The target is a YbgF trimerisation domain-containing protein from an unclassified Candidatus Omnitrophota bacterium.

Target sequence: MRLDFAKLEVTFVLALGMFAGPLAAQEPPAEAPAESWLQPYPIPADPELEEQIVEIQQALSAINRELVRRNEAVEKTADAAEKTRLYGELDLLRKEHRSLEGLLNDLVDEAKASERTEIDEALARARWLERQQEQWYQKEEQLRDRQ

Starting minibinder sequence: SEEEEEKQKELDRLFEQIVKTRKQLKKGIKELKEAAYSGASKEKIEKLEEEGKELLAKLEKIAKKINEVLS

Modelled complex:
């Protein structure tokens, strides 16, 4: 999959020059949310936003598969120099994973904000009707008093 | 008198219609709130709102009839 990400390009350039650090602490495998889990957060009103979210989720899945393969290669390699090279590659993949997770969170936050606005508008329509209904209690009482 | 009894029967019927219509409006308001929290489409929200407005208009028509009987 090819991602057209100006933000990702900037992150990739920055990461290339700065990191040959030690192996990060073990991370549990990322779990994709269950489909029922996706229902508690807002469905994006913008189809382009939904498409971007799906593309990033697919990219994260691909990186997770690469991480598994490279970790297996490290376990099978006896050569110290080759292990060091593989650790460098793992570090770059982990940085890319973190960058995409950040972008995903930003897009999910944007989707939540959009749904919250629509919910607020719908509730305002309901409150208006409720106020009209309450006024009708008073009007009904006035009509009965005219009997 | 027979005329006064007929007027009272009509008023009772009209007030029963008000109560029934007001209960329908209360149910519609609850449905609209539930649809809003569940993230229902704009079309569904607008339809539920329009149905509530129609019930309000019905209440106004019933009140007009009551006023005509009382006049």
């Amino acid at each position: 999959m090819r991602l057209d990400f100006a933000k990702l390009e900037v992150t990739f350039v920055l990461a290339l020059g700065m990191f040959a650090g030690p192996l990060a602490a073990q991370e549990p495998p990322a779990e994709a949310p269950a489909e029922s889990w996706l229902q508690p957060y807002p469905i994006p009103a913008d189809p382009e936003l939904e498409e971007q979210i799906v593309e990033i989720q697919q990219a994260l899945s691909a990186i997770n598969r690469e991480l598994v393969r490279r970790n297996e290669a490290v376990e099978k390699t006896a050569d110290a120099a080759e292990k060091t090279r593989l650790y460098g590659e793992l570090d770059l993949l982990r940085k890319e994973h973190r960058s995409l997770e950040g972008l995903l969170n930003d897009l999910v936050d944007e989707a939540k904000a959009s749904e919250r606005t629509e919910i607020d508008e719908a509730l305002a329509r309901a409150r208006w009707l409720e106020r009209q209904q309450e006024q009708w209690y008073q009007k009904e009482e006035q009509l009965r008093d005219r009997q | 008198s027979e005329e006064e009894e007929e007027k009272q029967k009509e008023l009772d019927r009209l007030f029963e219609q008000i109560v029934k219509t007001r209960k329908q409006l209360k149910k519609g308001i609850k449905e609209l709130k539930e649809a809003a929290y569940s993230g229902a489409s704009k079309e569904k929200i607008e339809k539920l709102e329009e149905e509530g407005k129609e019930l309000l208009a019905k209440l106004e028509k019933i009140a007009k009839k009551i006023n005509e009987v009382l006049s």

All structures and binding effects here are model predictions, not experimental measurements.

What do the binder mutations I29L, Y37W, E49D and L70A do? On the target, I29 touches L129, E130 and Q133, Y37 touches L123, E49 pairs with R125, and L70 rests on R146.

Result: Predicted binding is reduced. The new leucine loses target L129 and Q133, and the alanine loses R146, so thinner packing is a likely cause.

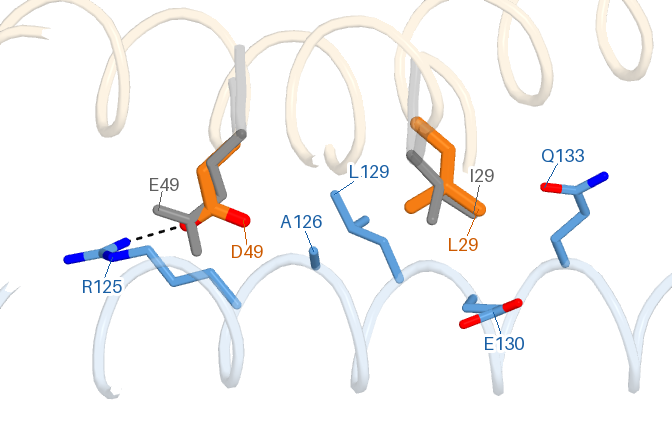
I29L and E49D near target R125, L129 and E130, with old side chains gray, new ones orange and target residues blue. Each close-up shows one of several predicted models, with close polar atoms joined by dashes; the text follows the consensus of the predictions, so the two can differ.

How does the starting design respond to F15K, R22K, K33R and E60V? F15 lies against target L143, R144 and Q147, R22 and K33 form salt bridges with target E140 and E130, and E60 touches target W136.

Result: It ranks far worse, with no reliable binding position. Replacing an aromatic ring with charged lysine may contribute.

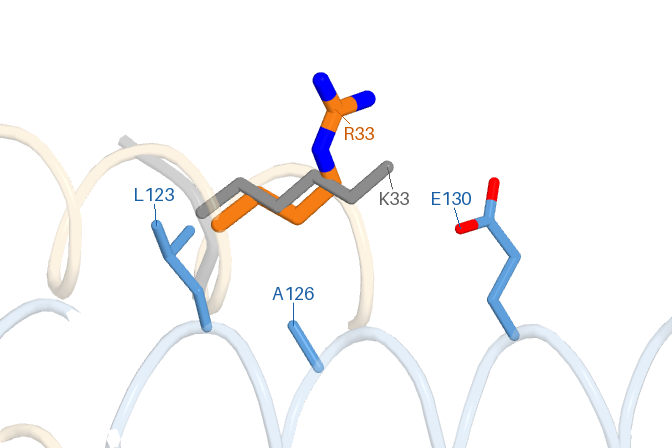
K33R overlaid on the earlier pose, near target L123, A126 and E130.

What about I18L and L56M? I18 contacts target E140, and L56 sits against target W128 and Q132.

Result: Computed binding goes down. Both new residues reach target W136, but the binder loses W128 and A122, perhaps a poor exchange.

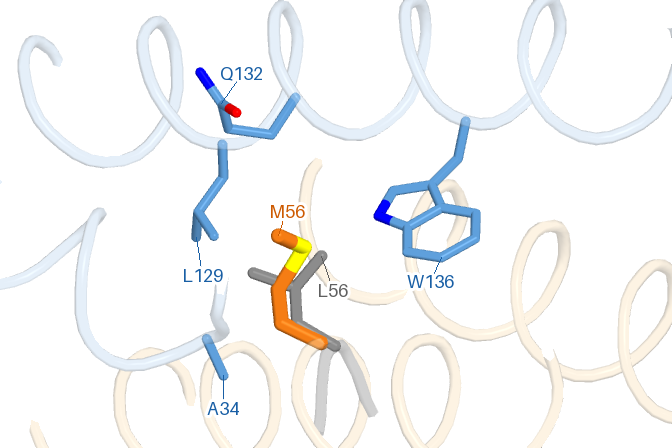
L56M near target Q132 and W136, with the old binder overlaid.

What happens with F15Y and E49D, at the contacts with target L143 and R125 respectively?

Result: The pair is predicted to be neutral and is not kept. Tyrosine still covers target L143 and R144, and aspartate retains the salt bridge, which probably explains the tolerance.

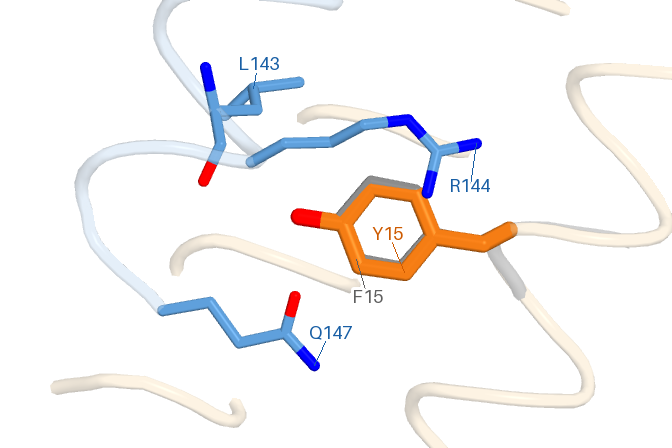
F15Y near target L143, R144 and Q147, with the old binder overlaid.

How do I29V and L56W fare? The original residues lie against target L129 and W128 respectively.

Result: A much weaker binder is expected, and its placement is uncertain. Valine may be too short, tryptophan too bulky, or both.

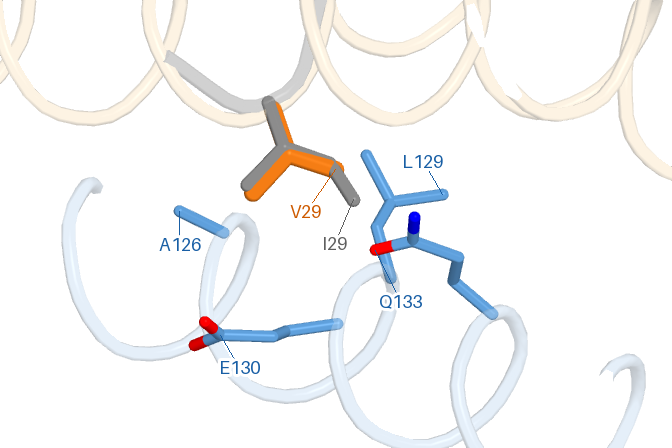
I29V overlaid on the earlier pose, near target L129, E130 and Q133.

What follows from I18M, K27E and Y37E? I18 touches target E140, K27 has no stable partner, and Y37 touches target L123.

Result: Predicted binding is improved, and this becomes the working design. The long, flexible methionine adds target W136 and L143, while the binder's E37 keeps L123. That added packing plausibly helps, though the mutations are not tested separately.

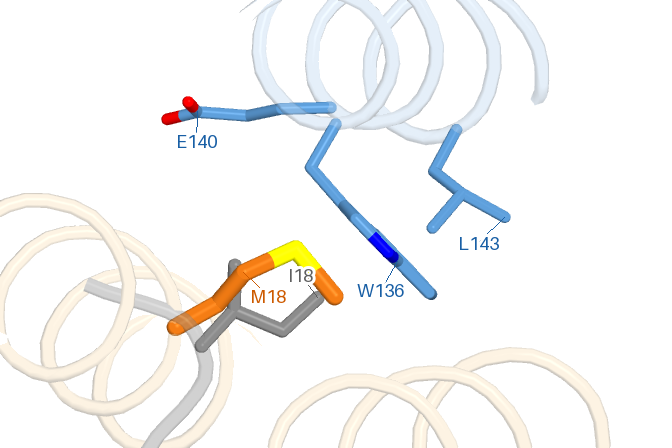
I18M near target W136, E140 and L143.

How does the working design take F15A, R22Y and E49D? F15 covers target L143, while R22 and E49 pair with target E140 and R125.

Result: Computed binding drops sharply, and no dependable pose emerges. E49D was tolerated earlier, so suspicion falls on the lost ring at 15 or the new one at 22.

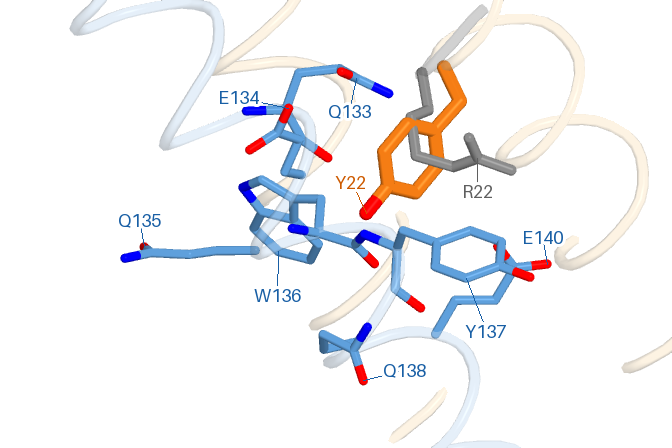
R22Y overlaid on the earlier pose, near target W136, Y137 and E140.

What about L11A, K26S and L56Q? L11 grazes target Q147, K26 touches target Q133, and L56 now contacts target W128, L129 and Q132.

Result: The design ranks far worse and cannot be placed reliably. Polar glutamine may suit the largely hydrophobic patch poorly.

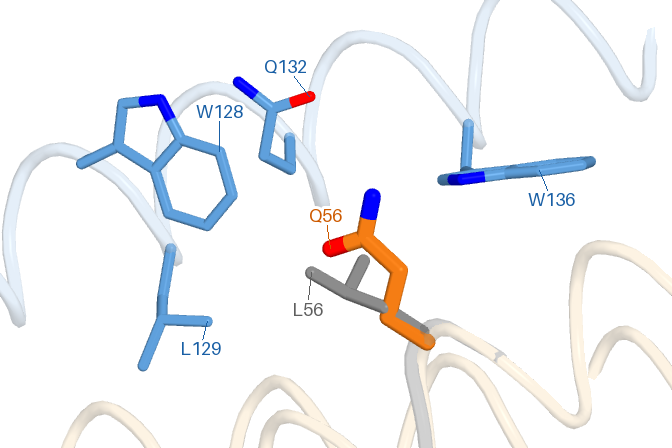
L56Q overlaid on the earlier pose, near target W128, L129 and Q132.

What do L32F and N67E bring? L32 touches target A126, and N67 hydrogen-bonds to target R146.

Result: The pair is predicted to be beneficial and joins the working design. Phenylalanine spans target R125, A126 and L129, while glutamate forms a salt bridge with K139. Broader packing, charge pairing or both could be responsible.

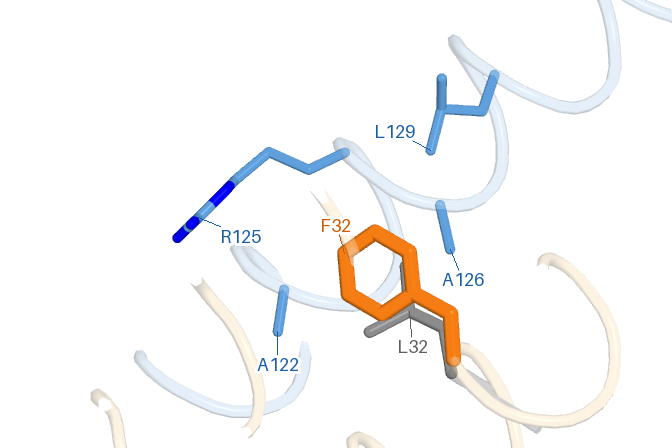
L32F near target R125, A126 and L129.

How do R22Q, I29Y and L56W compare? R22 pairs with target E140, and I29 and L56 both touch target L129.

Result: Predicted binding is greatly reduced. The E140 salt bridge disappears, and tryptophan leaves target W128 and L129 for W136 and the target's own W37, suggesting it does not fit leucine's site.

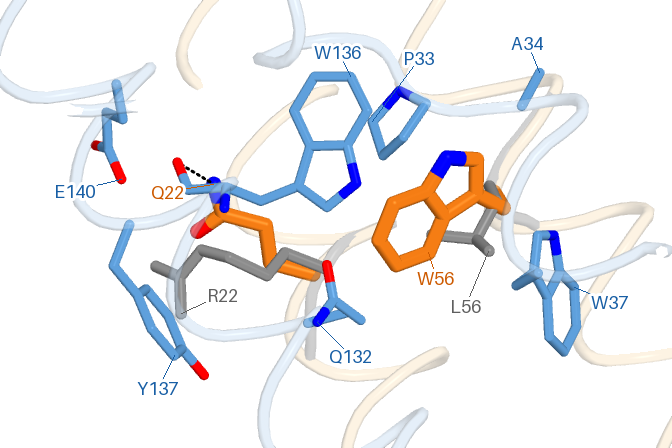
L56W and R22Q near target W37, W136 and Y137, with the old binder overlaid.

What is the effect of V19F and L59R? V19 only brushes target E140 and R144, and L59 rests on target W136.

Result: This design ranks worse. Arginine gains a salt bridge with target E140, but phenylalanine adds little and the binder's M18 loses W136. The new charge pair may not repay the lost packing.

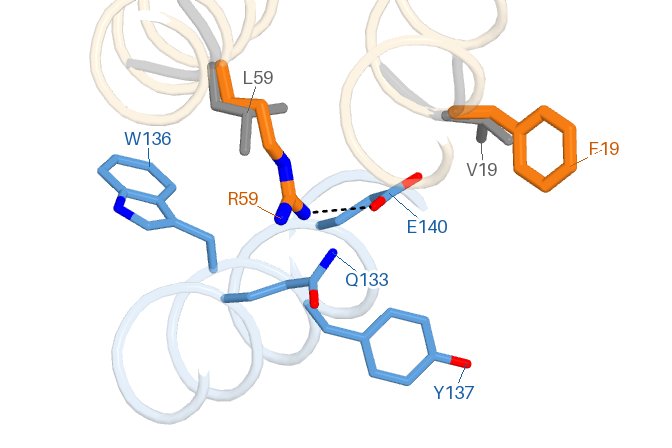
L59R and V19F near target W136 and E140, with the old binder overlaid.

What if F15Y is combined with L70Q? F15 covers target L143, R144 and Q147, and L70 lies against target R146 and Q147.

Result: The combination is predicted to be deleterious. Tyrosine hydrogen-bonds to target R144 but leaves L143, and glutamine trades packing for a hydrogen bond to R146. These polar contacts seem to be inadequate replacements.

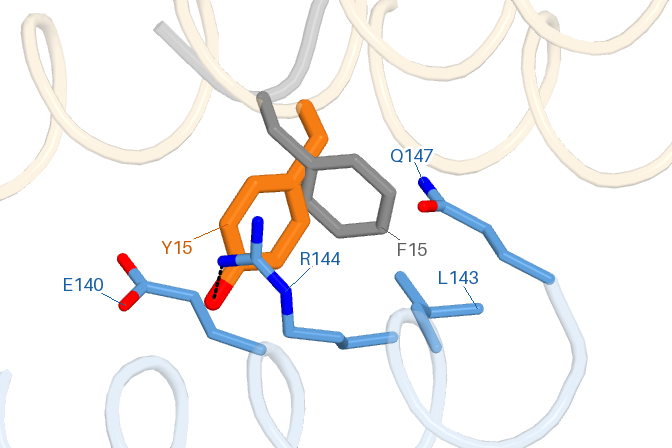
F15Y near target E140, L143 and R144.

How do R22T, L25I and L70K perform? R22 contacts target Q133, Y137 and E140, L25 touches target Q133, and L70 touches target R146 and Q147.

Result: A far weaker binder is expected. Short threonine keeps only target Q133, a likely cost, and lysine brings positive charge beside R146.

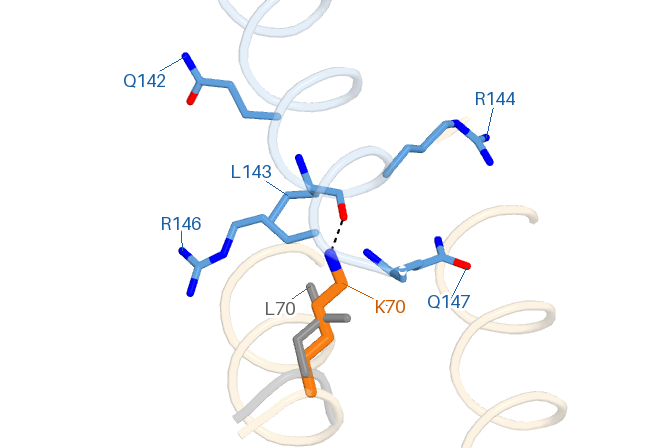
L70K near target L143, R146 and Q147.

What about F15V and E60I, whose original residues lie on target L143 and W136 respectively?

Result: Computed binding falls steeply. Both replacements scarcely reach those partners. They also branch close to the backbone, which helices tend to disfavor.

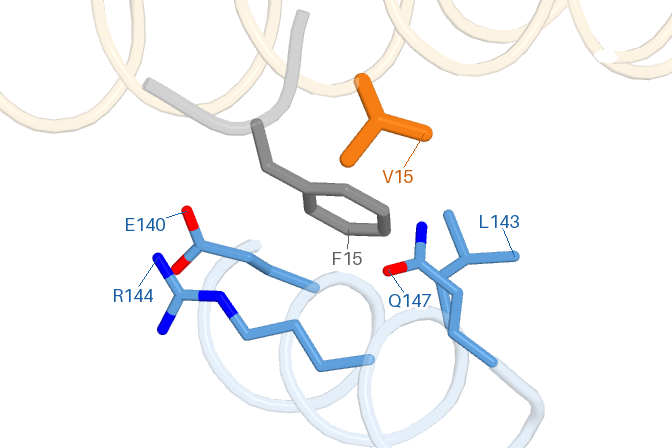
F15V near target L143, R144 and Q147.

What comes of V19S, R22L, E46D and E68A? V19 grazes target E140 and R144, R22 pairs with target E140, E46 scarcely reaches target R125, and E68 has no stable partner.

Result: The design ranks better, and all four mutations are carried forward. Leucine lies against target W136, Y137 and E140, serine hydrogen-bonds to E140 and R144, and aspartate pairs with R125. Together these appear to outweigh arginine's lost salt bridge.

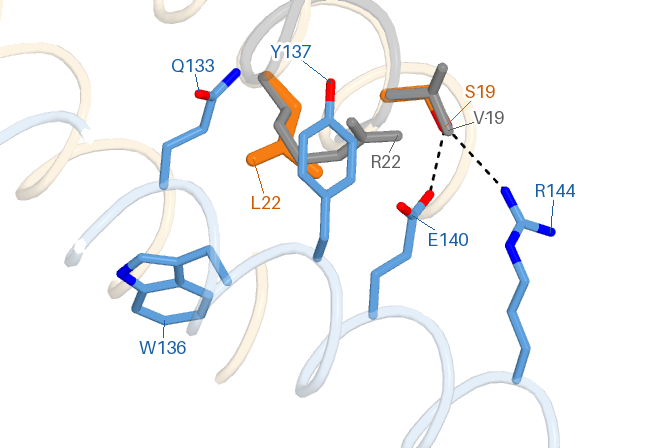
R22L and V19S near target W136, Y137, E140 and R144.

How do F15S, E49D and L56Y fare? F15 covers target L143, R144 and Q147, E49 pairs with target R125, and L56 contacts target W128, L129 and Q132.

Result: Predicted binding is greatly reduced. Serine makes only a hydrogen bond to target Q147, and tyrosine moves to target A34, S36, W37 and W136. Giving up two hydrophobic patches is the likely cost.

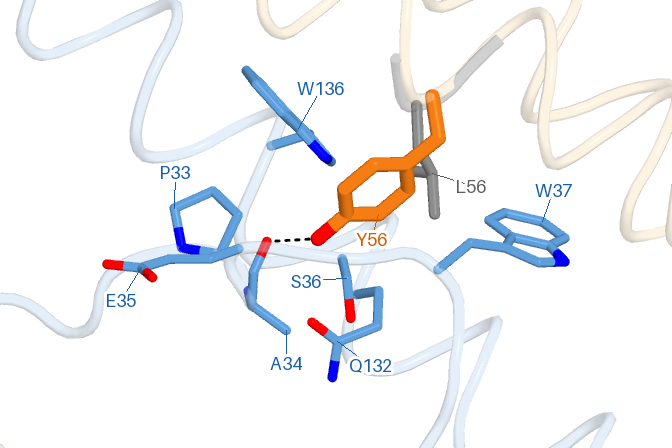
L56Y near target A34, W37 and W136, with the old binder overlaid.

The best design overall carries I18M, V19S, R22L, K27E, L32F, Y37E, E46D, N67E and E68A. It ranks far better than the start, with a confidently predicted interface.

Final sequence: SEEEEEKQKELDRLFEQMSKTLKQLKEGIKEFKEAAESGASKEKIDKLEEEGKELLAKLEKIAKKIEAVLS

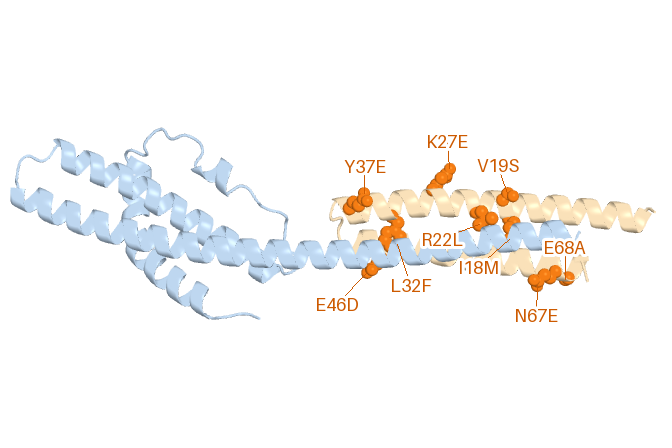
The final complex, with the target pale blue, the binder pale orange and mutated side chains as orange spheres.

The predictions favor two binder helices packed along the target helix from A122 to R146. They favor phenylalanine at binder position 15 against target L143 and R144, methionine at 18 and leucines at 22 and 59 around target W136, and I29, F32 and L56 around target L129. Leucine at 70 covers target R146 and Q147.

Among polar contacts, they favor acidic residues at binder positions 46 and 49 for target R125 and at 67 for target K139, lysine at 33 for target E130, and serine at 19 for target E140 and R144.

They disfavor small or charged residues at 15, bulky aromatic or polar residues at 56, and giving up packing at 29 or 70. Because mutations always come in groups, each single-position preference remains an inference.